Q: The target is a polymerase nucleotidyl transferase domain-containing protein from the Patescibacteria group.

Target sequence: MAAKIHLDQALLSQVRHYQENLTNAGIKARLIIFGSQAKKKAKPWSDIDVCVVSDIFGKNRHTERVRLMRLTDEISLDIEPHPYHPKDLADKWDPLAQEIRKYGVAWREAAP

Starting minibinder: SEREKMEKIIKEVIEELKKNGKESYSVKVDPEDPIDPIFEDADFVVKVDKADLTFEEKEEVADRIVEKLEENGFDNFWIAVEPLQ

A model of the two together, with the target as the first chain:
């Protein structure tokens, strides 16, 4: 119980920081946190998989991932970003998209 | 149908969560009404009638549903958990 609360606070802070980095870089995106199985089975400092959903993605996943990785340099939590166009997220034949759809939770900061 | 079986399982999970908590939950099984457009293609949208629904609360609901669906042999689905708002 107490450990769960601490993990949630750390996760929230790091994901918020990453969202700010994306915004400052001009990337308009929604975030889906997945890999919840690893979070339950691993130490609090394990990698967190983040699906970054934006209309600007879907052309060259490698180049897009490199861009997103550069925006994690200042973040103490090891974020593993995965760029997706919204249409590619619905692809029934993409195993990673299936994992994101199945285990992913949309992250949203509460509206002010 | 498989959709009807999944819907029944989801509703059973929600009833169990209600028994273990004081919050009101509801199930919206029509994907026409997601708040977040990234869920446009979700198979089910589960609405939780709780102000300031946290990420952790969404994750707990989703994990319980996924666990139960997998126990019943379902593997390929998309569940969204959102505040009722």
């Amino acid at each position: 119980m107490a450990a769960k609360i601490h993990l949630d606070q750390a996760l929230l802070s790091q994901v918020r920081h990453y969202q700010e980095n994306l915004t400052n870089a001009g990337i308009k995106a929604r975030l889906i946190i997945f890999g919840s199985q690893a979070k339950k089975k691993a130490k609090p400092w394990s990698d967190i998989d983040v699906c970054v959903v934006s209309d600007i993605f879907g052309k060259n996943r490698h180049t897009e991932r490199v861009r997103l990785m550069r925006l994690t340099d200042e973040i103490s939590l090891d974020i593993e970003p995965h760029p997706y166009h919204p249409k590619d997220l619905a692809d029934k034949w993409d195993p990673l998209a299936q994992e994101i759809r199945k285990y992913g939770v949309a992250w949203r900061e509460a509206a002010p | 149908s498989e959709r009807e079986k999944m819907e029944k399982i989801i509703k059973e999970v929600i009833e169990e969560l209600k028994k273990n908590g004081k919050e009101s939950y509801s199930v919206k099984v029509d994907p026409e009404d997601p708040i977040d457009p990234i869920f446009e293609d979700a198979d089910f949208v589960v609405k939780v009638d709780k102000a300031d629904l946290t990420f952790e609360e969404k994750e707990e609901v989703a994990d319980r549903i996924v666990e139960k669906l997998e126990e019943n042999g379902f593997d390929n689905f998309w569940i969204a958990v959102e505040p009722l708002q």

A: Every structure and binding outcome here comes from computation, not experiment.

Q: What happens with the binder swaps D36E and D43E?

A: The predicted effect is strongly negative. In the starting design, loop residue D36 forms a salt bridge with the target's R30, while D43 makes no lasting contact. The variant has no reliable docked position. Both swaps keep the charge, so side-chain length may matter.

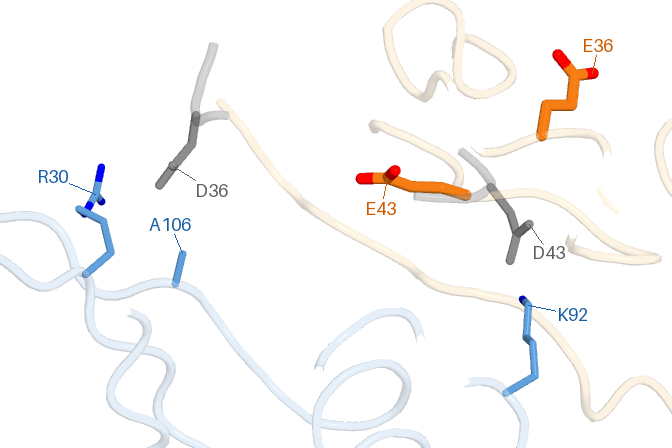
D36E and D43E overlaid on the earlier pose near target R30, K92 and A106, with old side chains gray, new ones orange and target residues blue. Only one of the repeated predictions is pictured each time, with dashes for its possible hydrogen bonds; the text goes by what most predictions agree on, which may be fewer bonds.

Q: And D36K with N76D?

A: This pair is predicted to diminish binding sharply. No dependable complex emerges. Lysine at 36 would face the target's R30 with a like charge, a plausible cause, though N76D also alters a loop residue that grazes target K92, Q98 and R101.

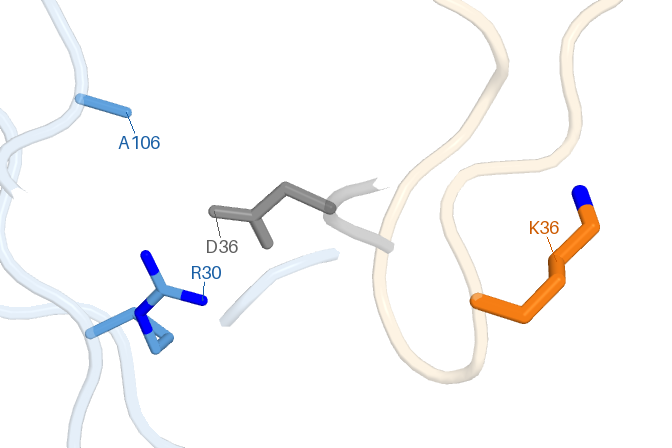
D36K overlaid on the earlier pose, with target R30 and A106.

Q: How do D75S and W78V fare?

A: The predicted effect is very negative. The binder's D75 hydrogen-bonds through its backbone to target Q98, and W78, on strand 3, rests against target L89 and R101. The variant finds no convincing placement. Serine retains the backbone, so the lost ring is the likelier, though unproven, cause.

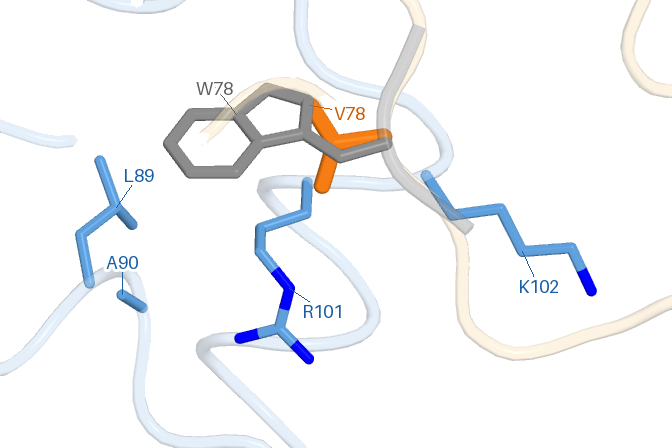
W78V overlaid on the earlier pose, with target L89, A90, R101 and K102.

Q: What about W78Y with I79G?

A: They are predicted to diminish binding greatly. Again the docking is uncertain. Tyrosine offers target L89 and R101 a smaller ring, while glycine removes a side chain that brushes R101 and may loosen the binder's strand. Either could be responsible.

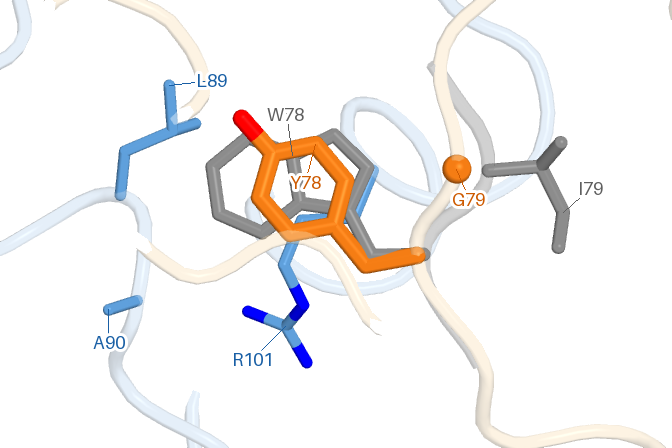
W78Y and I79G overlaid on the earlier pose, with target L89, A90 and R101.

Q: What do R3K and E59D do?

A: They are predicted to boost binding, and this variant becomes the current lead. Position 3, on helix 1, has no stable target contact with either residue. On helix 2, E59 lay against target S36 and V105; the shorter D59 instead forms a salt bridge with target K39. That pairing may help, but the binder also shifts position, and neither swap is tested alone.

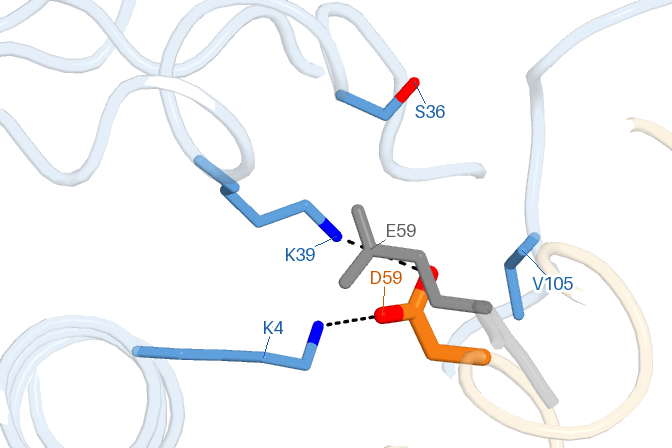
E59D with target K4, S36, K39 and V105.

Q: Next, I38V with I79V?

A: The predicted effect is heavily negative. The binder's loop residue I38 sits against target R30 and I32, and I79 only skims R101. With both trimmed by a carbon, no trustworthy pose remains. Looser packing at 38 is one possible reason.

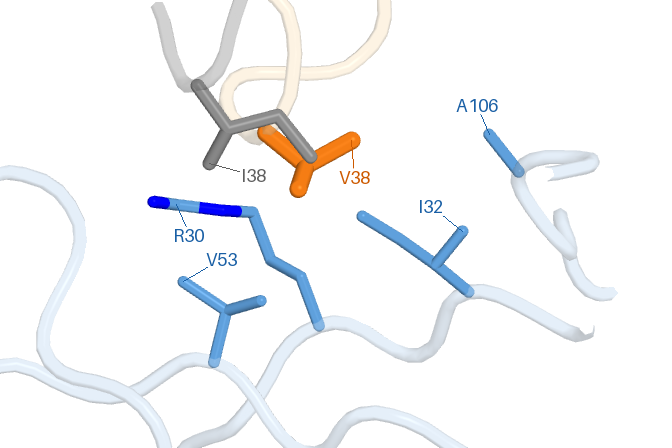
I38V with target R30, I32, V53 and A106.

Q: What does A62K do?

A: It is predicted to boost binding greatly, and joins R3K and E59D in the current lead. The alanine, on helix 2, hardly reached target V105. Lysine lies along target Y103 and V105 and hydrogen-bonds to the backbone of R101, K102 and G104. A target helix ends here, and the exposed carbonyl oxygens at such an end probably suit lysine's positive tip. The binder's D36 also gains contact with target A110.

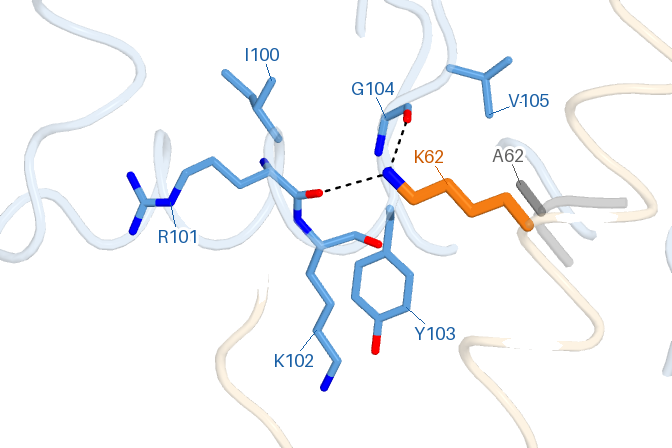
A62K with target I100, R101, K102, Y103, G104 and V105.

Q: And K62Y at the same position?

A: The predicted effect is severely negative, so K62 stays. The variant has no credible bound arrangement. A rigid, neutral ring presumably cannot reproduce lysine's hydrogen bonds to the target backbone at R101, K102 and G104.

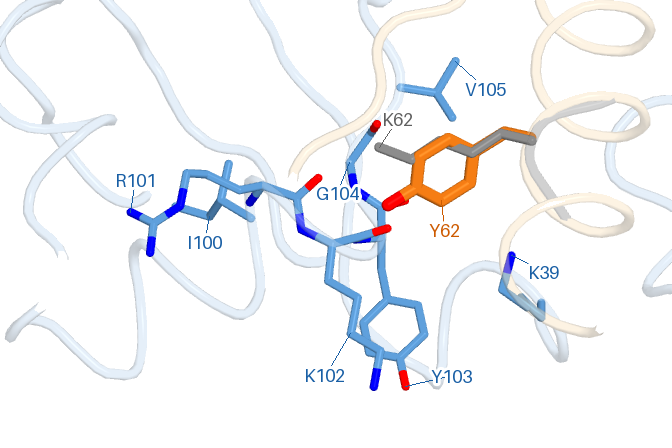
K62Y overlaid on the earlier pose, with target K39 and I100 through V105.

Q: How about F39Y with F55L?

A: The pair is predicted to diminish binding. The binder's loop residue 39 trades packing against target A106 for a hydrogen bond to its backbone. On helix 2, F55 nestled among target L12, I33, V105, A106 and W107, whereas leucine reaches only L7 and V105. The binder's K62 also loses its bond to target K102. Poorer filling of the hydrophobic patch may outweigh the gains, including a hydrogen bond from binder N76 to target R101.

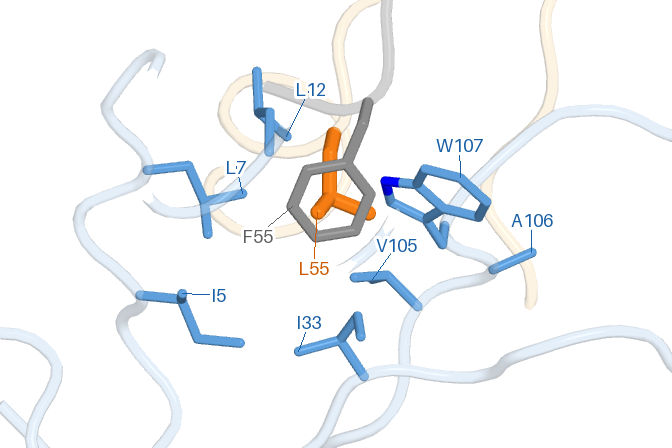
F55L with target I5, L7, L12, I33, V105, A106 and W107.

Q: What comes of K58M and F77E?

A: Their predicted effect is negative. The binder's K58, on helix 2, lay against target V105, hydrogen-bonded to the A106 backbone and formed a salt bridge with E109. Methionine lacks the charged tip and merely grazes V105 and A106. Loop residue F77 leaned on target K102, while glutamate makes no lasting contact despite its complementary charge. Both losses could contribute.

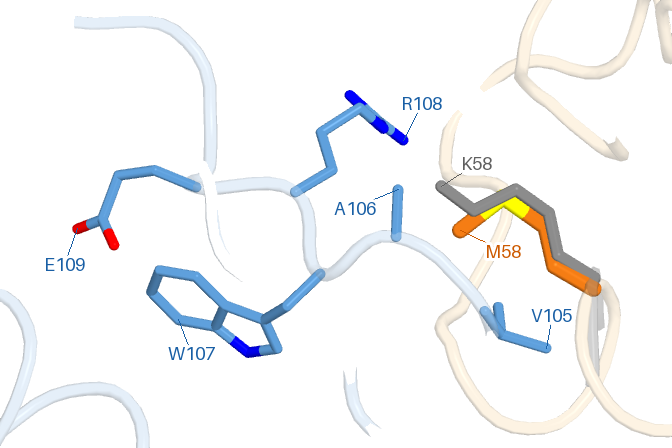
K58M with target V105, A106, W107, R108 and E109.

Q: What about I38F alone?

A: It is predicted to diminish binding. Phenylalanine keeps target I32 but exchanges R30 for L89. Meanwhile the binder's W78 loses L89, and its D36 and D41 lose target A110 and A90. The larger ring seems to disturb neighbouring contacts.

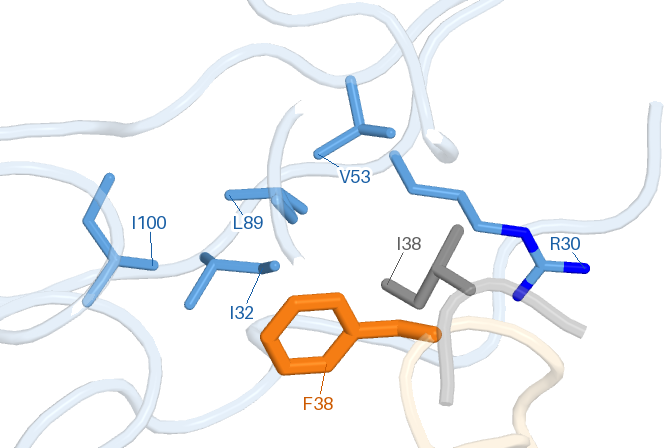
I38F with target R30, I32, V53, L89 and I100.

Q: And W78D?

A: The predicted effect is strongly negative. Tryptophan covered target L89, A90 and R101, and with aspartate the binder has no reliable placement. A possible attraction to R101 apparently cannot replace that broad surface, which also fits the variants carrying valine and tyrosine here.

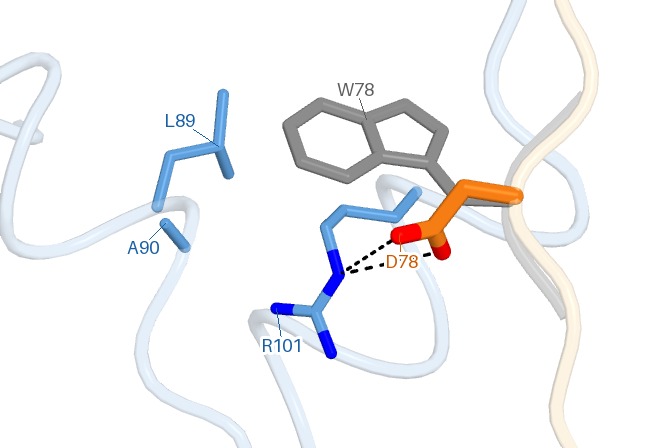
W78D with target L89, A90 and R101.

Q: How does I38E fare?

A: It is predicted to diminish binding drastically. No dependable pose is found. Although target R30 is positive, isoleucine also touched the nonpolar I32, where burying a charge is likely to be costly.

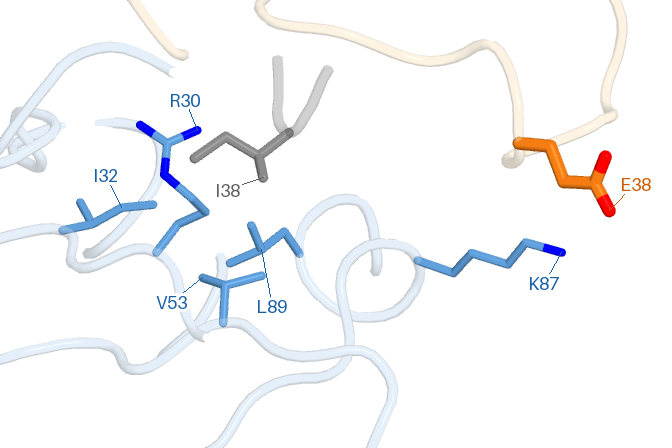
I38E overlaid on the earlier pose, with target R30, I32, V53, K87 and L89.

Q: What happens with I38V and F55V?

A: The predicted effect is large and negative. The binder's V38 touches target I32 and V53 but no longer R30. Its V55 keeps target V105 and W107 and picks up L7, but gives up L12, I33 and A106. Both sites stay hydrophobic, suggesting that size and shape matter too.

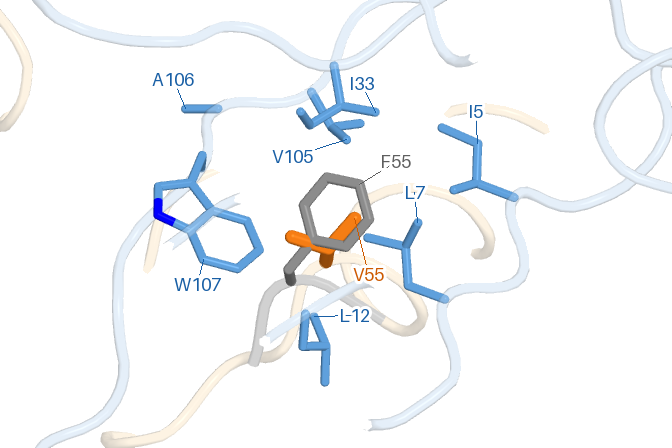
F55V with target I5, L7, L12, I33, V105, A106 and W107.

Q: And F55R with E70L?

A: Together they are predicted to diminish binding steeply. The docking becomes unreliable. Arginine would bring a charge into the hydrophobic patch that held F55. On helix 2, leucine cannot make E70's salt bridge with target K102 or its hydrogen bond to Y103. Either might suffice.

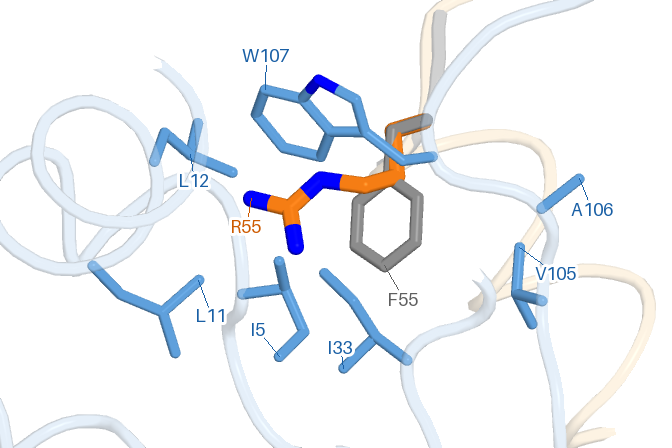
F55R overlaid on the earlier pose, with target I5, L11, L12, I33, V105, A106 and W107.

Q: What do A42H and F55L do?

A: The predicted effect is very negative. The binder's loop position 42 has no consistent target contact before or after. L55 retains only target V105 and W107, and binder K62 loses its K102 bond and Y103 contact, though D59 gains a bond to the target's I5 backbone. Losing the ring is again suspect, but the contacts don't clearly explain why this fares worse than F39Y with F55L.

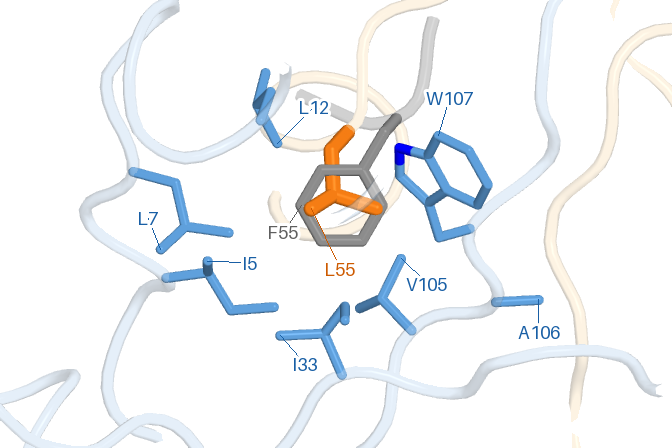
F55L with target I5, L7, L12, I33, V105, A106 and W107.

Q: Which design is best overall?

A: The one carrying R3K, E59D and A62K. It is predicted to bind far better than the start, with a confidently modelled interface, although D59's salt bridge with target K39 is no longer among its contacts.

Final sequence: SEKEKMEKIIKEVIEELKKNGKESYSVKVDPEDPIDPIFEDADFVVKVDKADLTFEEKDEVKDRIVEKLEENGFDNFWIAVEPLQ

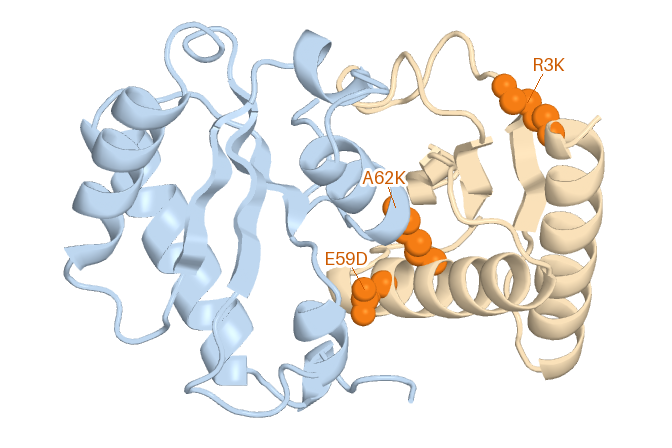
The final complex, with the target pale blue, the binder pale orange and side chains that differ from the start as orange spheres.

Q: What does this target want from a binder?

A: The predictions favor lysine at binder position 62 to meet the target backbone at R101, K102 and G104, tryptophan at 78 across L89, A90 and R101, and isoleucine at 38 against R30 and I32. Single swaps support each of these.

Paired swaps suggest keeping phenylalanine at 55 in the patch around target L12, I33, V105 and W107, and at 77 against K102. They also favor the binder's charge pairings: D36 with target R30, K58 with E109, and E70 with K102.

The predictions disfavor shrinking the side chains at 55 or 78, resizing 38, putting tyrosine at 62, and placing charges on the hydrophobic contacts, even when an opposite charge lies nearby.